# Minibinder variants against the C2 domain of mouse DOCK1

The binder covered a loop-rich surface on the C2 DOCK-type domain of mouse Dedicator of cytokinesis protein 1. One stretch of this surface presented exposed backbone, tyrosines and aliphatic side chains, while a neighboring loop was polar and charged.

Target sequence: RNDIYVTLVQGDFDKGSKTTAKNVEVTVSVYDEDGKRLEHVIFPGAGDEAISEYKSVIYYQVKQPRWFETLKVAIPIEDVNRSHLRFTFRHRSSQDSKDKSEKIFALAFVKLMRYDGTTLRDGEHDLIVYKAEAKKLEDAATYLSLPSTKGELEEKGHSATGKGMQSLGSCTISKDSFQISTLVC

Starting binder, 85 residues: DLFDETVAAVRRAVRRLGADERALRRVLRRDVNRILRELGFRGAYVLELLFRLDEHGNLVVEVSIRYASGEVWRLAVPVPLNHHQ

Folding the sequences together gives this model.
């Protein structure tokens, strides 16, 4: 059985957005390859009850949040090879405004099983941040066909400026950055 | 705006009380709950207040607010402590 410790390290949302990237909240969930959320697999602290999604702290008007928040993800062994971490990003505003300001503006993901059959490598991962401009990007069937880490993008010879963009279809990579760290136990 | 008013309350309290967590917790629970009421957030209240120091020497005040819907926000406000000097 694999317990995975996931640390939300930091993000930089000042580089790729024309809108003010204030009050950024990242929501973490575990999804399967069919786009269904795994329930009660996230443990936010020692002795805590399991939850199905975790929401980060929001740093007021900070475009480069440094979260350093660690979660334990505990998934049955039979599910690990079909599961991924899903990260969605929202600008949070006062409840005085309509909920439209709370829709996601970006998405990132990473599979828990690597293509070679091993678990996700321990250490830091720089995840590709995709702009959530098309609703279909929120569907796992759409984004799971895309590279998830910047290292994966470089390894497969994709280019952010050229021919690699065609292999991405209509999906747009943001200049924003998001870093996590993982440790499999 | 709730975040603006909350941040202003946090900054005022830390300026006056420094890192006195017991006093800060009492004052901020009172003041932020009043802000929630004044801005019309019925049924919302301060769930939790946490205090920590960051790597820059700021007191980071984390305000957790629970809304009537059950949704919880966790807002962090870094405040420099050197204002007393």

All structures and effects on binding described here were computed by a predictive model rather than measured. Each design was made from, and compared with, the reference, meaning the best design up to that point.

## Design 1: R74D and L75Y

On binder strand 3, Arg74 formed a salt bridge with target Glu69 and hydrogen bonds to Tyr54 and the Lys55 backbone, while Leu75 lay against target Ile58 and Tyr60. The double mutant ranked far worse. Asp74 kept its contact with target Val57 and backbone pairing with Ile58 but lost arginine's polar links. Tyr75 hydrogen-bonded to target Asp96, and the binder shifted. A short acid probably could not replace a long cation near Glu69, although neither mutation was tested alone.

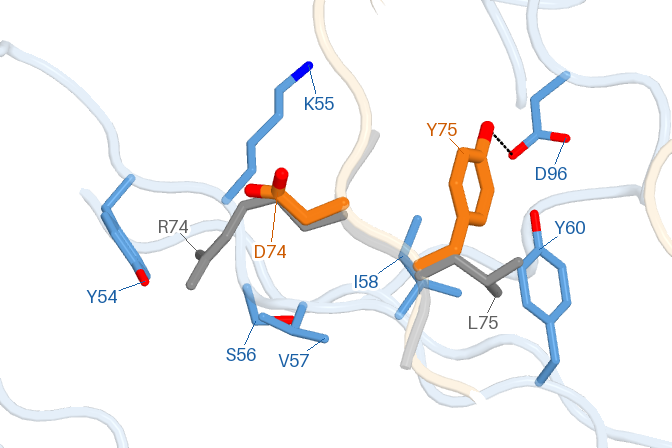
R74D and L75Y near target Tyr54, Ile58 and Tyr60, with old side chains gray, new ones orange and target residues blue. The close-ups each come from a single predicted structure, whose polar contacts are dashed; a bond that most other predictions lack is treated as absent in the text.

## Design 2: D1G

Asp1, at the binder's N-terminus, rested against target Ser94. Removing its side chain left the ranking about the same. Gly1 only grazed target Ser94 and Gln95, but binder Leu2 gained a backbone hydrogen bond with Ser94, perhaps compensating.

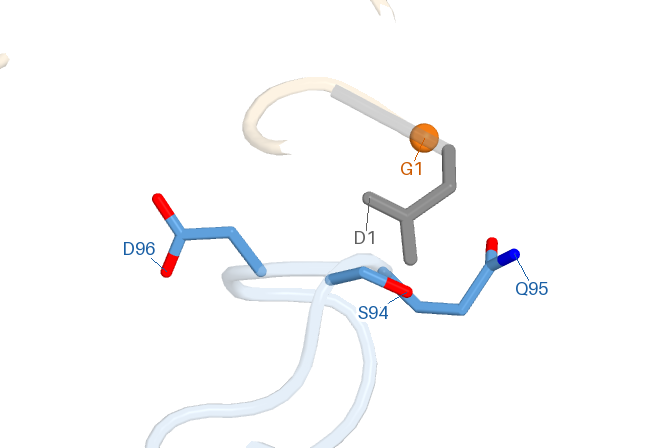
D1G beside target Ser94, Gln95 and Asp96.

## Design 3: F41Y

Phe41, in a binder loop, contacted target Gln95 and Asp96. Tyrosine was computed to be roughly neutral. It stayed against Asp96 and hydrogen-bonded to the target's Ser94 backbone, a bond that may have offered little over one to water.

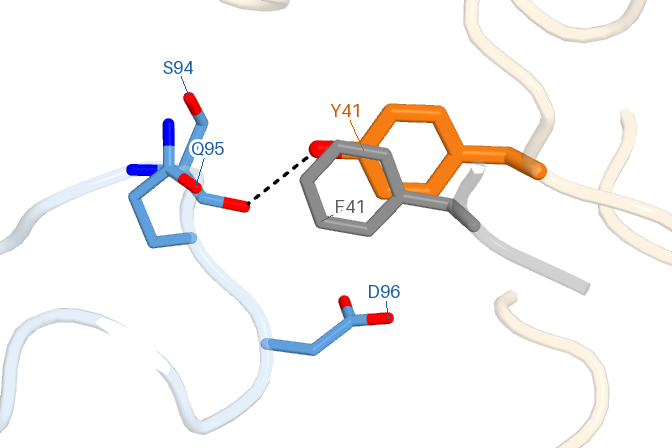
F41Y with target Ser94, Gln95 and Asp96.

## Design 4: V7E and E55L

Val7 on binder helix 1 touched target Tyr60, and binder loop residue Glu55 formed a salt bridge with target Arg66. This design performed much like the reference in silico. Glu7 still met Tyr60, while Leu55 only brushed Arg66. Either the salt bridge contributed little or new contacts, such as binder Phe3 with target Ile58, offset its loss.

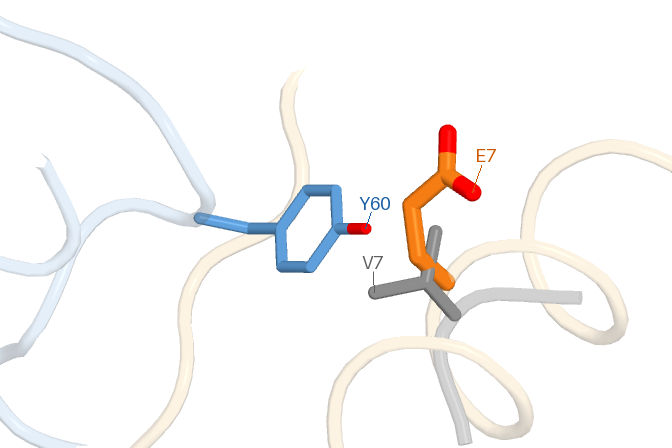
V7E next to target Tyr60.

## Design 5: P78I

Pro78 on binder strand 3 had no consistent contact with the target. The mutation was predicted to boost binding, and this design became the reference. Ile78 settled against target Tyr59, and binder Trp73 gained contact with target Arg92. Isoleucine plausibly helped by covering the aromatic ring and by suiting a strand better than proline.

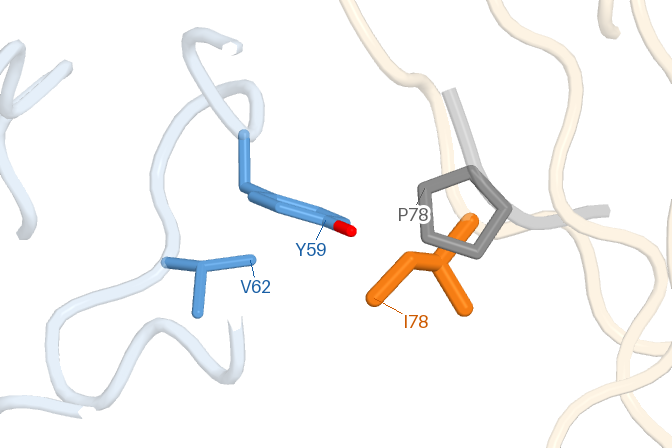
P78I near target Tyr59 and Val62.

## Design 6: D1G and F41Y

In the new reference, binder Asp1 hydrogen-bonded to target Ser94, and binder Phe41 had no lasting target partner. Mutating both made no appreciable difference to predicted binding. Gly1 lost that bond, while Tyr41 bonded to the target's Gln95 backbone and touched Lys98. Binder Ile78 lost contact with target Tyr59, so gains and losses may have canceled.

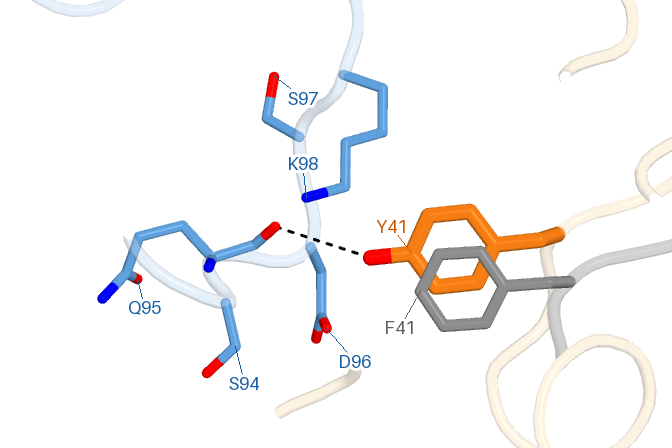
F41Y along the target loop from Ser94 to Lys98.

## Design 7: V60Y and L75T

Val60 on binder strand 2 scarcely reached target Tyr59, whereas binder Leu75 sat against target Ile58 and Tyr60. The pair underperformed in silico. The new tyrosine met Tyr59, but binder Arg52 and Ile78 lost their contacts with that residue, and Thr75 only skimmed leucine's former partners. Crowding around Tyr59, reduced hydrophobic cover from position 75, or both could have been responsible.

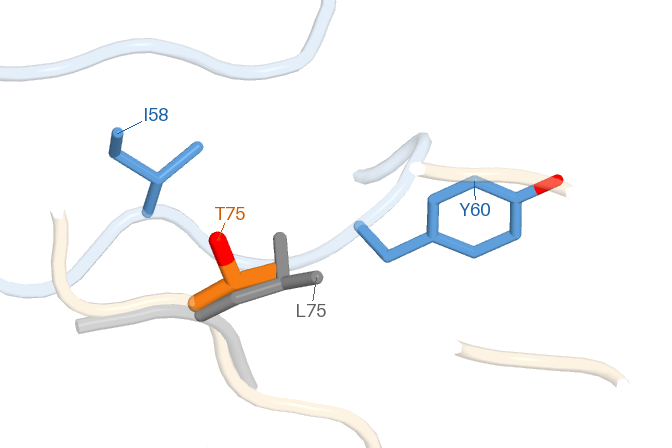
L75T facing target Ile58 and Tyr60.

## Design 8: D1G and V7A

Binder Asp1 hydrogen-bonded to target Ser94, and binder Val7 leaned on target Tyr60. Shrinking both was computed to be favorable, and both mutations joined P78I in the reference. Gly1 hardly reached Ser94, but Ala7 retained Tyr60, which binder Arg11 now also touched. Binder Phe3 gained target Ile58 and Arg92. Alanine may have let helix 1 sit closer. The neutral results with D1G pointed toward V7A, though V7A was never tested alone.

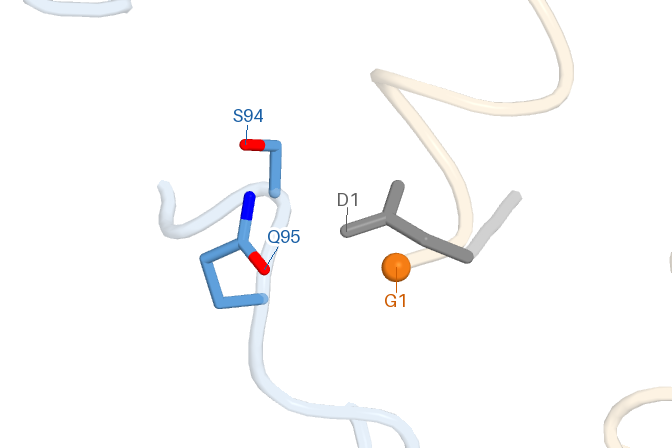
D1G near target Ser94 and Gln95.

## Design 9: E62Q

Glu62 on binder strand 2 made only glancing contact with target Val57. Its amide counterpart ranked about level with the reference. Gln62 remained just as peripheral, suggesting that charge mattered little here.

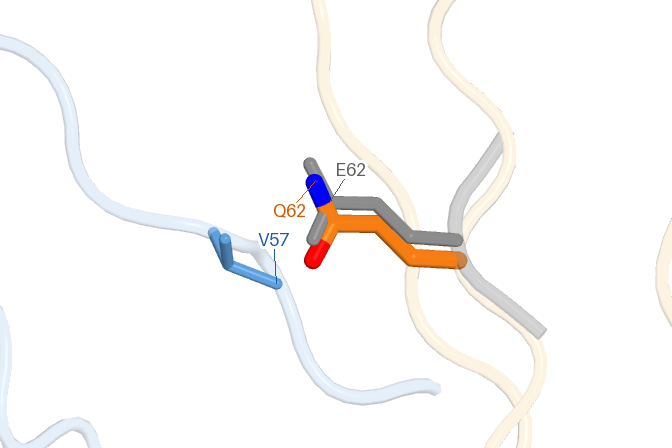
E62Q beside target Val57.

## Design 10: W73D

Trp73 on binder strand 3 lay against target Arg92. Aspartate slightly outperformed it in silico and was carried into the reference. Asp73 formed a salt bridge with Arg92 but sat near the target's negatively charged Glu25, and binder Glu71 lost its salt bridge to target Lys55. These costs may explain why the gain was small.

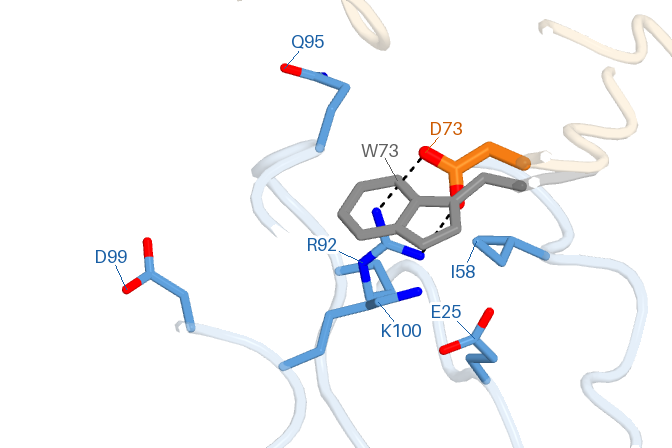
W73D among target Glu25, Ile58 and Arg92.

## Design 11: F3K and Y67L

Phe3 on binder helix 1 nestled among target Ile58, Tyr60 and Arg92, and Tyr67 on binder strand 2 touched target Gln95. Together, the mutations were predicted to diminish binding greatly. The binder could not be placed reliably, leaving no new contacts to interpret. Lysine might have been ill suited to a hydrophobic patch beside a positive arginine, but its effect could not be separated from that of Y67L.

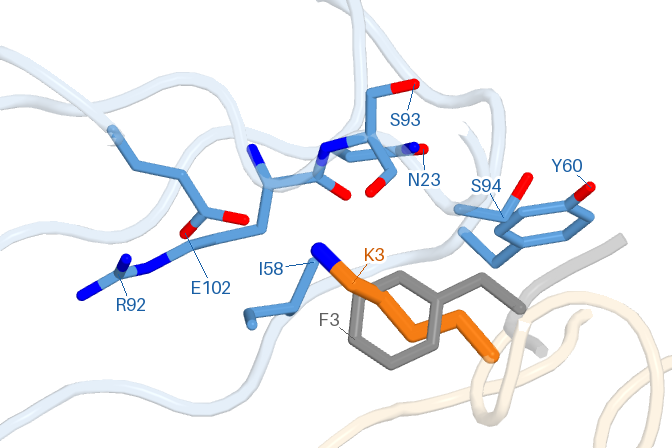
F3K with target Ile58, Tyr60 and Arg92.

## Design 12: F41Y and E62Q

Binder Phe41 contacted target Gln95, while binder Glu62 lay at the fringe of target Val57. The ranking hardly moved when both were replaced. Tyr41 kept Gln95 and added target Lys98, and Gln62 stayed marginal, consistent with both positions tolerating conservative changes.

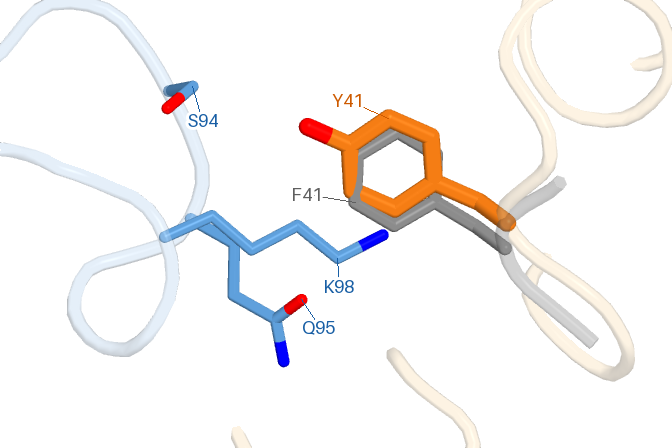
F41Y near target Ser94, Gln95 and Lys98.

## Design 13: T6V and E62Q

Thr6 on binder helix 1 had no persistent target contact, and binder Glu62 only grazed target Val57. The combination was computed to be essentially neutral. Val6 and Gln62 left the contacts as they were, which probably accounted for the result.

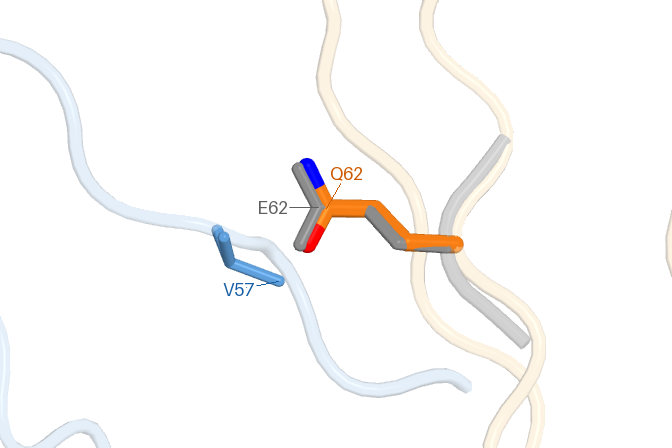
E62Q alongside target Val57.

## Design 14: F3T and L75Y

Binder Phe3 and Leu75 both covered target Ile58 and Tyr60, with Phe3 also reaching Arg92. This design roughly matched the reference in silico. Thr3 kept Tyr60 and Tyr75 kept Ile58. New polar links, including a salt bridge from binder Asp73 to target Lys55, may have made up for the reduced packing. Tolerance of Tyr75 here made R74D the likelier cause of design 1's decline, although the backgrounds differed.

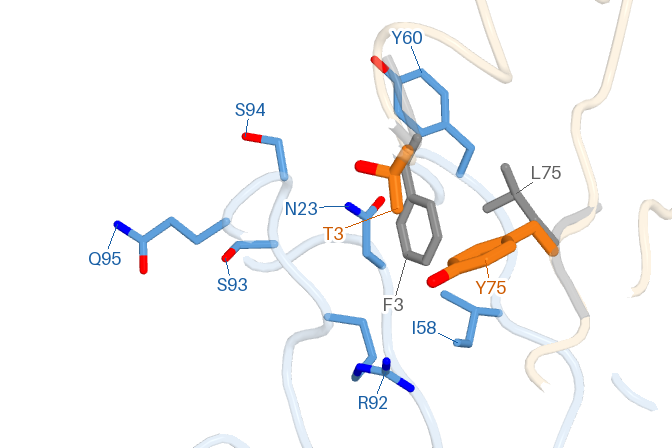
F3T and L75Y around target Ile58, Tyr60 and Arg92.

## Design 15: I35V

Ile35 on binder helix 2 made no regular contact with the target. Shortening it left predicted binding about unchanged. Val35 likewise lacked a target partner, and contacts gained near the binder's N-terminus brought no evident benefit.

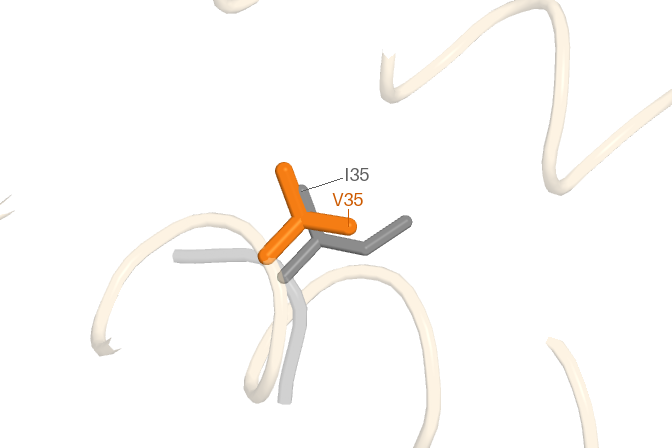
I35V, with no target residue close enough to be drawn.

## The best design

Design 10, carrying D1G, V7A, W73D and P78I, was the best overall. It ranked far better than the starting binder, and its interface was predicted with confidence.

Final sequence: GLFDETAAAVRRAVRRLGADERALRRVLRRDVNRILRELGFRGAYVLELLFRLDEHGNLVVEVSIRYASGEVDRLAVIVPLNHHQ

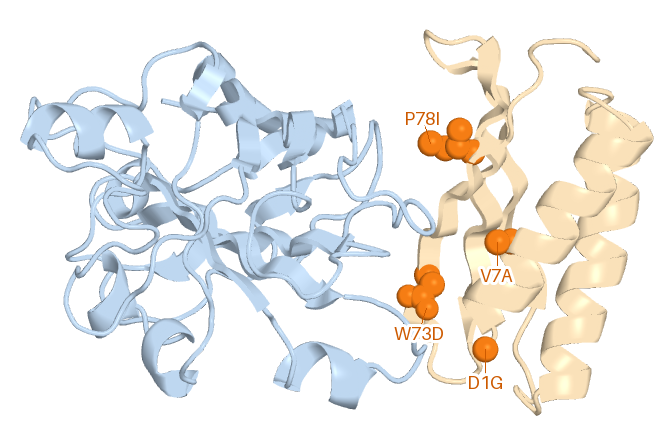
The final complex, with the target pale blue, the binder pale orange and side chains differing from the start as orange spheres.

## What the target wants from a binder

The predictions favored an interface built on binder strand 3, with Arg74 and Ala76 pairing with the target backbone at Ile58 and Tyr60. The preferred binder side chains were a long cation at 74 for target Glu69, a branched hydrophobe at 78 for target Tyr59 and, slightly, an acid at 73 for target Arg92. Binder position 75 appeared to suit a bulky residue, leucine or in one setting tyrosine, over target Ile58.

On binder helix 1, the predictions favored Phe3 and a small Ala7 against target Tyr60, the latter alongside Gly1, although Thr3 was tolerated with Tyr75. The mutations tried at binder positions 6, 35, 41, 55 and 62 appeared only in neutral designs.

The combinations computed to be unfavorable, and so best avoided, were an acid at binder position 74 with Tyr75, a small polar residue at 75 with a bulky one at 60, and lysine at 3 with leucine at 67.